Researcher: What surface does the binder cover?

Modeller: A stretch of β-sheet and its adjoining loops on small ribosomal subunit protein eS24 from Methanocorpusculaceae. The binder is a nanobody. All structures and outcomes here are computed predictions, plausible but unconfirmed by measurement.

Researcher: The target sequence is: MEIKITSNTRNELLSRNELAFTASYDGATPARSDIGAKIAAMQNTPVENLILSPLKGRFGTRAVTGVARIYDTPEALKATEREFLIARGQPKAEKEE

The starting nanobody is: ELQLVESGGGLVQAGGSLTVSCAASGFPIRYYLMGWSRQAPGKERELVAMITSGGSTKYADTVEGRFTISRDNAKNTLYLQMNSLKPEDTAMYYCVATGTRRVDGFPISHLYWGQGTQVTVSG

A model of the two together, with the target as the first chain:
Amino acid sequence: MEIKITSNTRNELLSRNELAFTASYDGATPARSDIGAKIAAMQNTPVENLILSPLKGRFGTRAVTGVARIYDTPEALKATEREFLIARGQPKAEKEE
Amino acid sequence: ELQLVESGGGLVQAGGSLTVSCAASGFPIRYYLMGWSRQAPGKERELVAMITSGGSTKYADTVEGRFTISRDNAKNTLYLQMNSLKPEDTAMYYCVATGTRRVDGFPISHLYWGQGTQVTVSG
């Protein structure tokens, strides 16, 4: 399984980094826990500081995409994920036309 | 376009009070996670306060009890009321908004920063 980090965005307000990634594999689809553990190892951070988004498969390929949210501390993760979910009652971001 | 413009900084004596403001244009602030960050000379940026779209607030330990974040959605303006100011509060104060962009269908943070307003506390 190969993981390519396609972006890394720092959110200072939430004390986290947000990593977009692609996981490519030859055999069976990797477990979410295996993907999370590999990303955590690549970023030199404990798995308890990391949460994954839902993963998306690519039609016709052996790859999945997602986002890893890596917090500075597990306390920030626990508080922020609940708080951020409440705050994300906001509508989709508007784009200028 | 999305813009944040801070104002209200200045020189104030220790123990005094000051309010800084952040006027937002190009987006309604009520839908965004907003905050204030500060950077003193030779120091890393520090989150000072934040307010969620639902109105929940959080503060850095160094300012809790002295600073109050608030917003006026009708004026599209974020405020930071600073009381009992100390020389250690001297910094450039930045307004920050967290929006989202979709990358391959996933929400990713996108941060908008103002240019900052200087607060200097003497004495």

How do they meet?

Modeller: Numbering runs sequentially along each chain, without an antibody scheme. In the binder's CDR3, Phe106 lies against target Lys56, Thr65, Gly66 and Val67, Ile108 against Thr9 and Val67, and Leu111 against Asn11, while Ser109 hydrogen-bonds to Asn11 and Glu18. Binder Leu33, Leu47 and Val96 gather around target Leu13, and framework Arg45 and Trp113 meet target Glu12.

Researcher: What comes of Pro28 to Ala with Tyr32 to Trp, in CDR1?

Modeller: The pair is predicted to be tolerated, without gain. Position 28 has no lasting contact either way. Trp32 newly reaches target Ala87 and Gln90, and binder Met50 and Thr52 meet target Phe84, but the starting design remains the incumbent, our best so far.

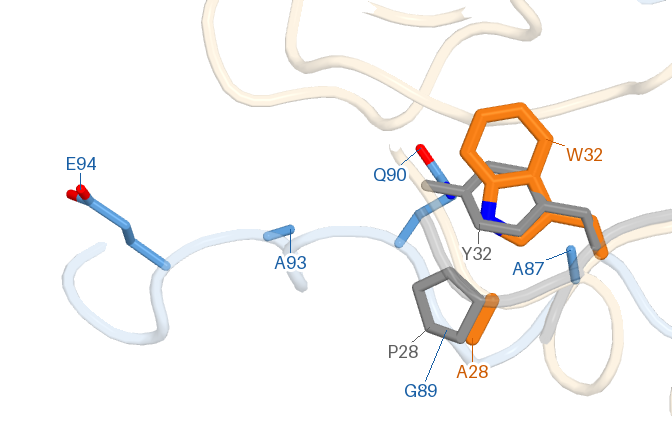
Tyr32 to Trp and Pro28 to Ala, with old side chains gray, new ones orange and target residues, including Ala87 and Gln90, blue. Throughout, dashed lines are the polar contacts of just the one model drawn; the text counts only contacts that most of the models share.

Researcher: And Leu111 to His, in CDR3?

Modeller: It comes out far behind in the prediction. Leucine rests against target Asn11, whereas with histidine the binder cannot be placed reliably. A rigid ring may fit poorly where a more flexible chain sits.

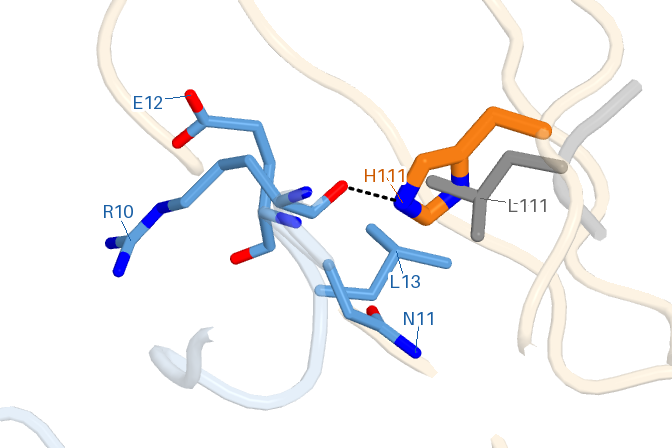
Leu111 to His beside target Asn11 and Glu12.

Researcher: What about its neighbour, His110 to Glu?

Modeller: That swap is predicted to be advantageous and joins the incumbent. Neither residue holds a target contact, but binder Arg101 gains a hydrogen bond to target Thr9, and the backbone of binder Asp104 gains one to target Lys56. The benefit may be indirect, through how CDR3 settles.

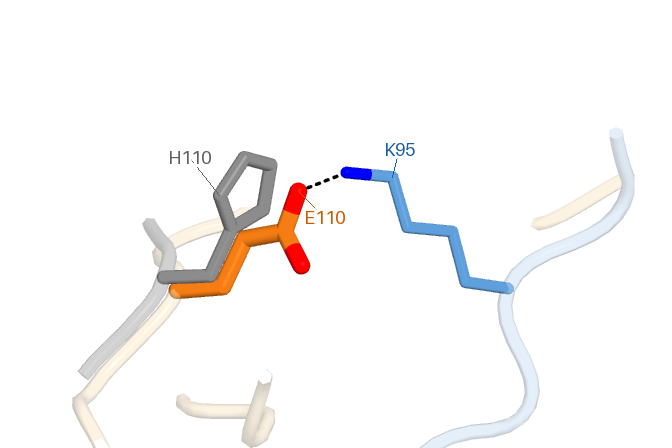
His110 to Glu with target Lys95.

Researcher: How does Gly26 to Arg with Tyr32 to Phe fare?

Modeller: This CDR1 pair is predicted to be severely damaging. Arg26 only grazes target Glu96, and Phe32 lacks the tyrosine's contact with target Ala93 in the incumbent. The binder shifts: its Thr98 gains target Asn11 and Leu13, but its Leu33 leaves Leu14, and hydrogen bonds to target Thr9 and Thr65 disappear. Neither swap can be blamed alone.

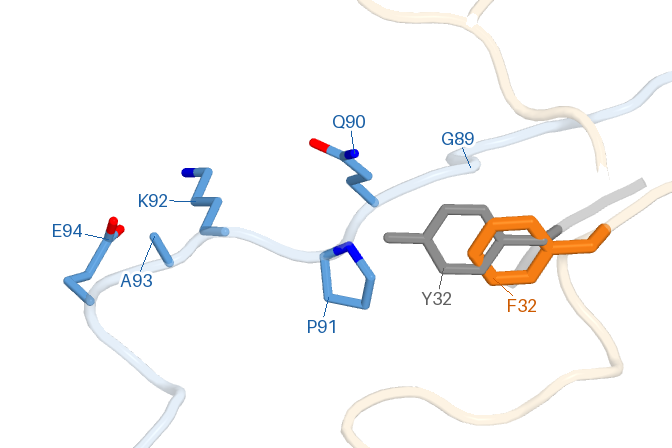
Tyr32 to Phe near target Pro91 and Ala93.

Researcher: What happens with Ile108 to Tyr, in CDR3?

Modeller: The prediction puts it far behind. Tyrosine keeps target Val67 but loses Thr9, and the binder moves. Its Thr98 picks up contacts, while its Arg101 and Asp104 lose hydrogen bonds. The ring is probably too bulky for this spot on the sheet.

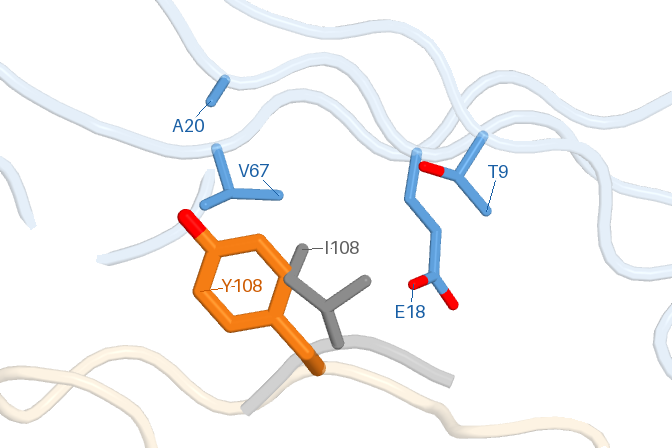
Ile108 to Tyr near target Thr9 and Val67.

Researcher: And Ile108 to Asp?

Modeller: It is predicted to be highly damaging. No dependable binding arrangement emerges. Isoleucine covers target Thr9 and Val67 with hydrocarbon, and burying a charge there would likely be costly.

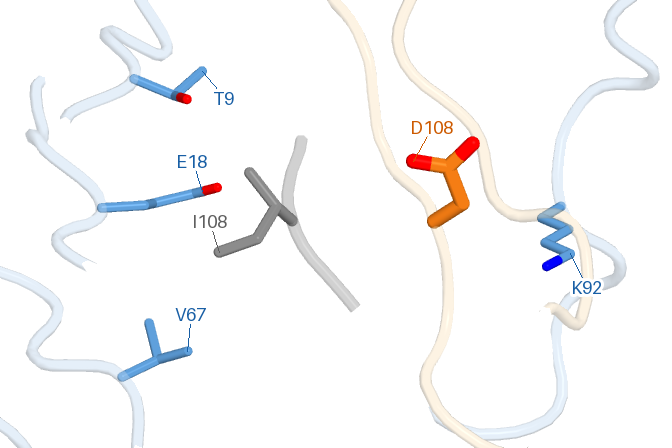
Ile108 to Asp, laid onto the incumbent's pose, by target Thr9, Glu18 and Val67.

Researcher: What does Tyr31 to Ile do in CDR1?

Modeller: It comes out level, so the incumbent stays. Contact with target Pro91 goes and the binder shifts, suggesting that this contact contributes little.

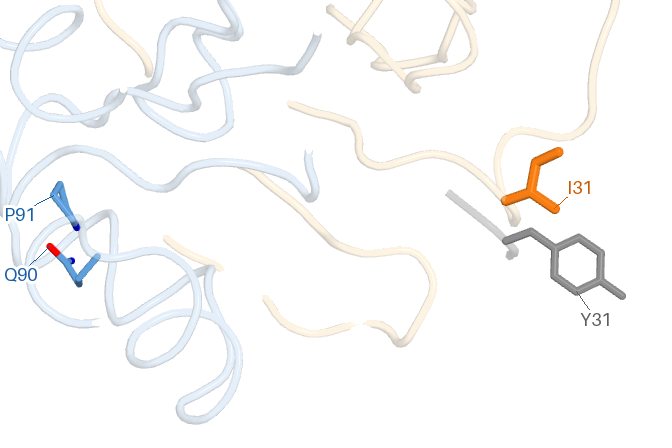
Tyr31 to Ile beside target Gln90 and Pro91.

Researcher: And Ser53 to Arg, in CDR2?

Modeller: The swap is predicted to be tolerated, but is not kept. Serine touches target Gln90, while arginine finds no stable partner, so this contact also looks dispensable.

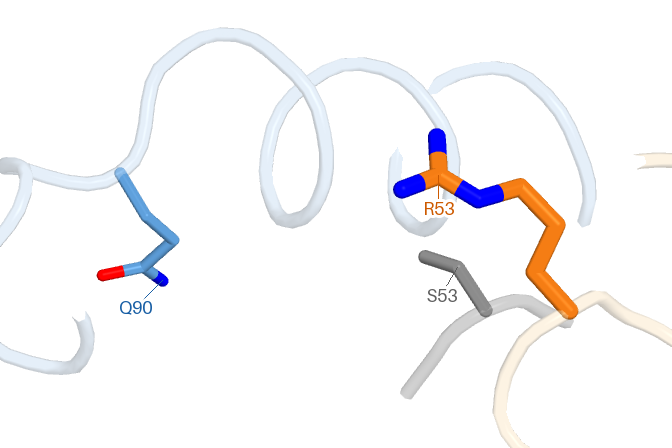
Ser53 to Arg with target Gln90.

Researcher: How about Phe106 to His, in CDR3?

Modeller: Histidine comes out ahead in the prediction and is carried forward. It preserves the packing against target Lys56, Thr65, Gly66 and Val67, and adds hydrogen bonds to the Thr65 side chain and the backbone of Thr65 and Gly66. Binder Asp104 loses its own bond to Thr65. A compact ring with polar nitrogens seems to suit this strand's available backbone groups.

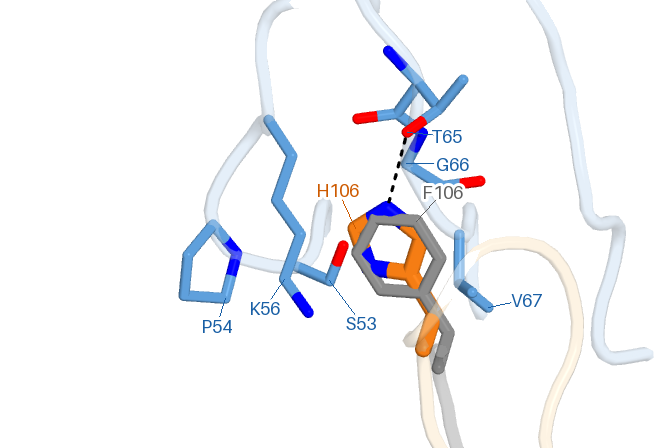
Phe106 to His among target Lys56, Thr65, Gly66 and Val67.

Researcher: The next trial pairs Met34 to Ile in CDR1 with Pro107 to Asp in CDR3. What results?

Modeller: Together they are predicted to be damaging. Both positions only brush the target, before and after. Yet the binder shifts, and its Arg101, Val103 and Asp104 lose target Thr9, Ala20 and Thr65, respectively. Proline may brace the loop, though this trial cannot separate the swaps.

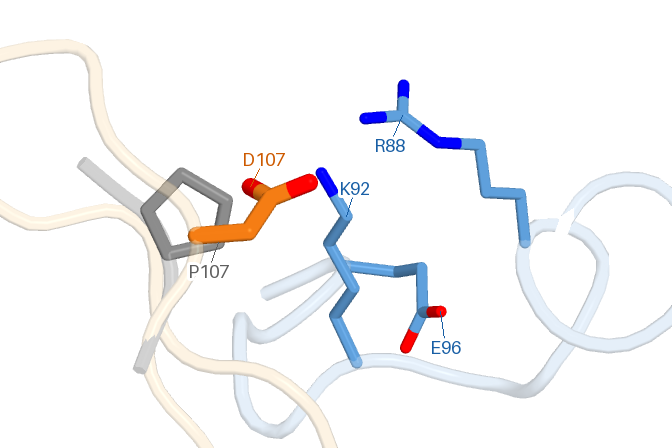
Pro107 to Asp near target Arg88 and Lys92.

Researcher: What of Tyr31 to Arg with His106 to Tyr?

Modeller: That pair comes out behind in the prediction. Arg31 gives up target Pro91. Tyr106 reaches target Ser53 and bonds to the backbone of Pro54, Lys56 and Thr65, but lacks histidine's bonds to Gly66 and the Thr65 side chain. Binder Asp104 also comes off Thr65. Either swap could contribute.

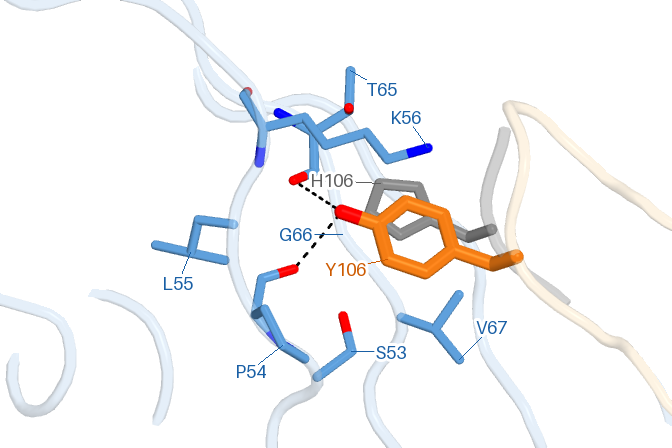
His106 to Tyr with target Ser53, Pro54, Lys56 and Thr65.

Researcher: And Asp104 to Gly, in CDR3?

Modeller: Glycine is predicted to be damaging. Aspartate forms a salt bridge with target Arg58 and leans on Thr65, whereas glycine hardly reaches the target. Lost packing or a looser loop could explain the cost.

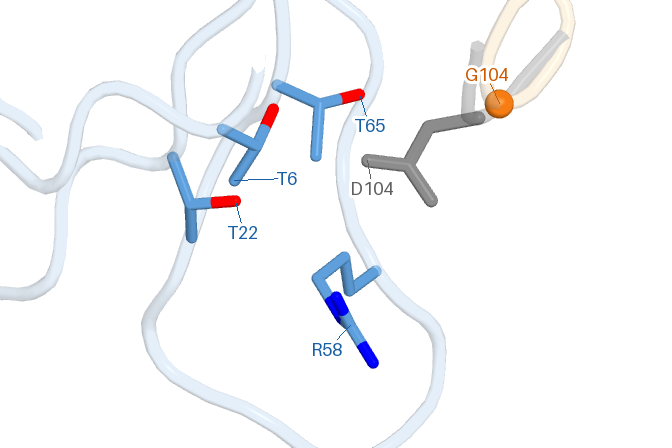
Asp104 to Gly near target Arg58 and Thr65.

Researcher: How does Leu111 to Gln compare?

Modeller: It comes out even with the incumbent, which keeps leucine. Glutamine still lies against target Asn11 and adds hydrogen bonds to it and to the Glu12 backbone, while binder Met50 gains target Leu14. The new bonds may only repay the cost of taking the amide out of water.

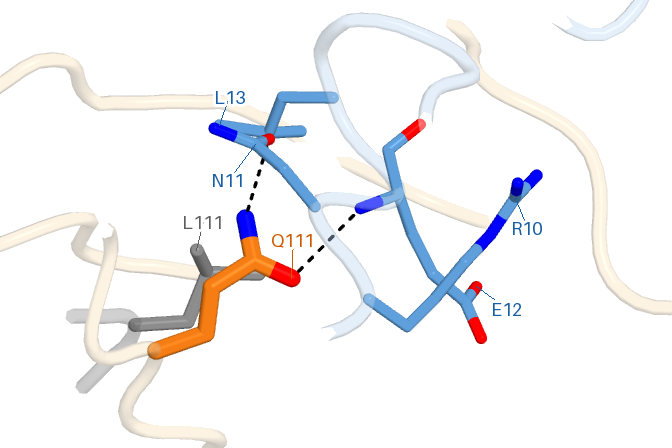
Leu111 to Gln beside target Asn11 and Glu12.

Researcher: What about Thr52 to Ser in CDR2 with Ser109 to Lys in CDR3?

Modeller: They fall far behind in the prediction, leaving the binder's placement uncertain. In the incumbent, Thr52 touches target Phe84, and Ser109 bonds to target Asn11 and Glu18. I suspect that lysine is too long for that close network, but its effect is not isolated.

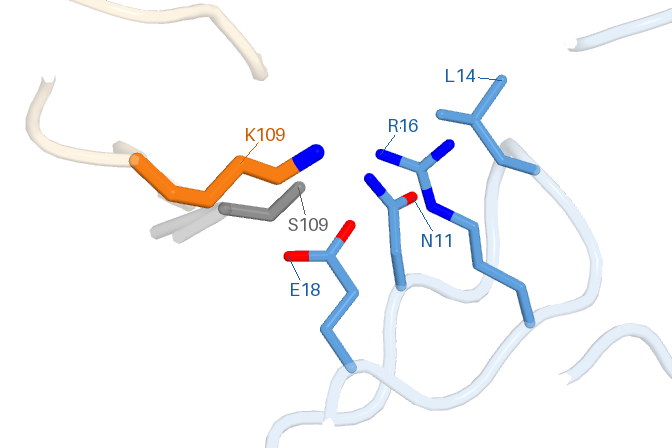
Ser109 to Lys, laid onto the incumbent's pose, by target Asn11, Arg16 and Glu18.

Researcher: And Tyr31 to Phe?

Modeller: Phenylalanine is predicted to be tolerated, leaving the incumbent unchanged. Contact with target Pro91 is lost and binder Met50 gains target Leu14. As with isoleucine, little seems to depend on Pro91.

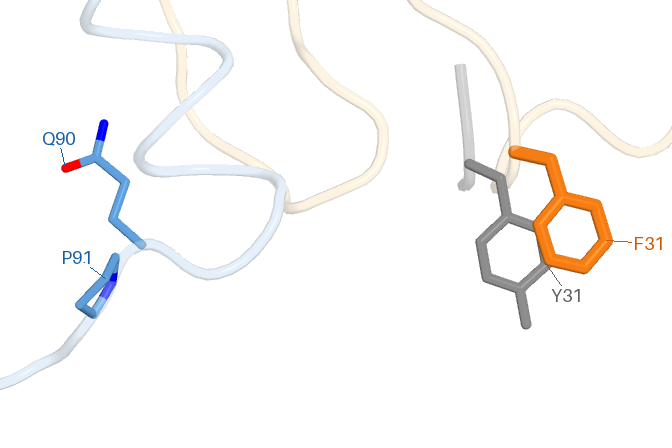
Tyr31 to Phe beside target Gln90 and Pro91.

Researcher: What does His106 to Tyr do alone?

Modeller: It comes out far behind in the prediction. Tyrosine again trades bonds to target Gly66 and the Thr65 side chain for bonds to the Pro54 and Lys56 backbone, and binder Asp104 loses its packing on Thr65. The larger ring may unsettle the loop. The contacts do not explain why the version with Arg31 suffers less.

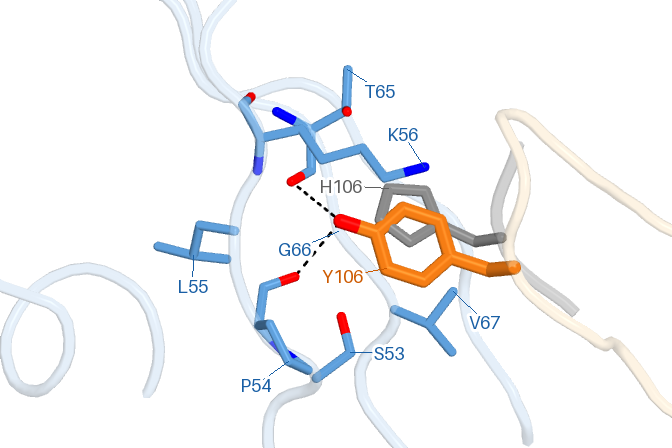
His106 to Tyr among target Pro54, Lys56, Thr65 and Gly66.

Researcher: How do Tyr31 to Ile and Asp104 to Tyr fare together?

Modeller: They are predicted to be tolerated, and the incumbent stands. Ile31 again leaves target Pro91. Tyr104 forfeits the salt bridge to target Arg58 but rests on Thr6 and Thr65. Set beside glycine, this suggests that covering Thr65 matters more than the charge.

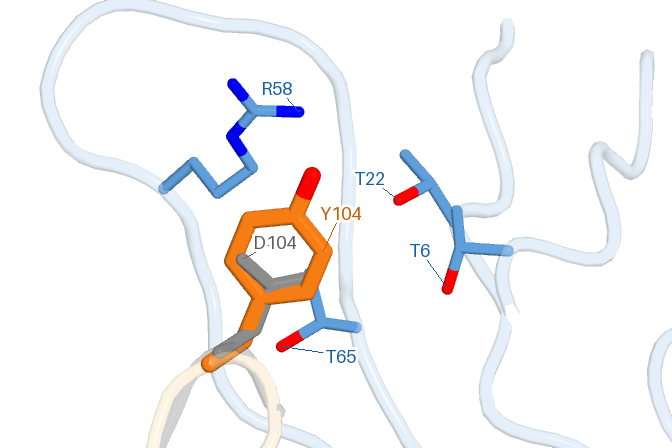
Asp104 to Tyr near target Thr6, Arg58 and Thr65.

Researcher: And Thr98 to Ser with Ile108 to Val, both in CDR3?

Modeller: The pair is predicted to be advantageous, and both enter the incumbent. Ser98 hydrogen-bonds to target Asn11, which threonine only skims. Val108 keeps target Val67 but releases Thr9, and binder Met50 loses target Leu13. Smaller side chains may let the loop seat better, though neither swap earns the credit alone.

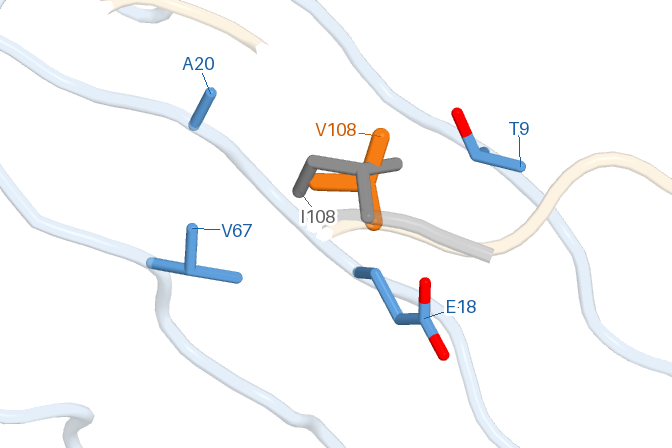
Ile108 to Val near target Thr9 and Val67.

Researcher: Which design is best overall?

Modeller: The one carrying Thr98 to Ser, Phe106 to His, Ile108 to Val and His110 to Glu. It comes out far ahead of the start in the prediction, with a confidently modelled interface. Its sequence is: ELQLVESGGGLVQAGGSLTVSCAASGFPIRYYLMGWSRQAPGKERELVAMITSGGSTKYADTVEGRFTISRDNAKNTLYLQMNSLKPEDTAMYYCVASGTRRVDGHPVSELYWGQGTQVTVSG

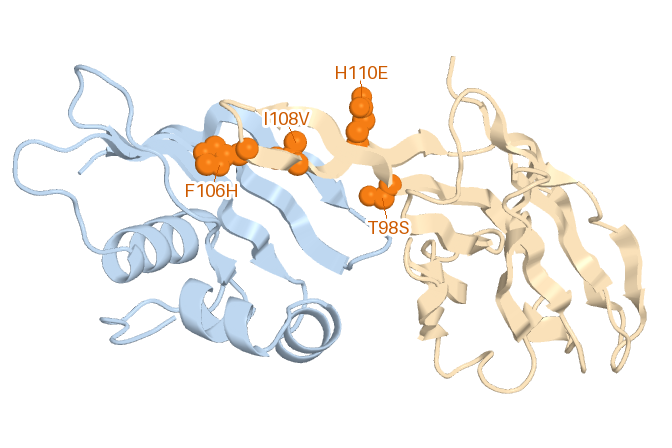
The whole final complex, with the target pale blue, the binder pale orange and side chains that differ from the start as orange spheres.

Researcher: So what does this target want from a binder?

Modeller: The predictions favor a CDR3 that fits closely against the sheet. At binder position 106, that means histidine, which both packs and hydrogen-bonds around target Thr65 and Gly66. At 108 they favor a modest branched hydrophobe over target Val67, and the best design has serines at 98 and 109 bonding to target Asn11. Position 104 appears to need a side chain covering target Thr65, 111 accepts leucine or glutamine, and Glu110 helps without a direct contact.

The binder's hydrophobic patch around target Leu13 and Leu14 and its Arg45 salt bridge to target Glu12 persist, though no trial tests them directly. No trial involving CDR1 or CDR2 brings a gain. The predictions argue against tyrosine at 106 or 108, aspartate at 108, histidine at 111 and glycine at 104. With less certainty, because the swaps are paired, they also disfavor lysine at 109, aspartate at 107, and Arg26 together with Phe32.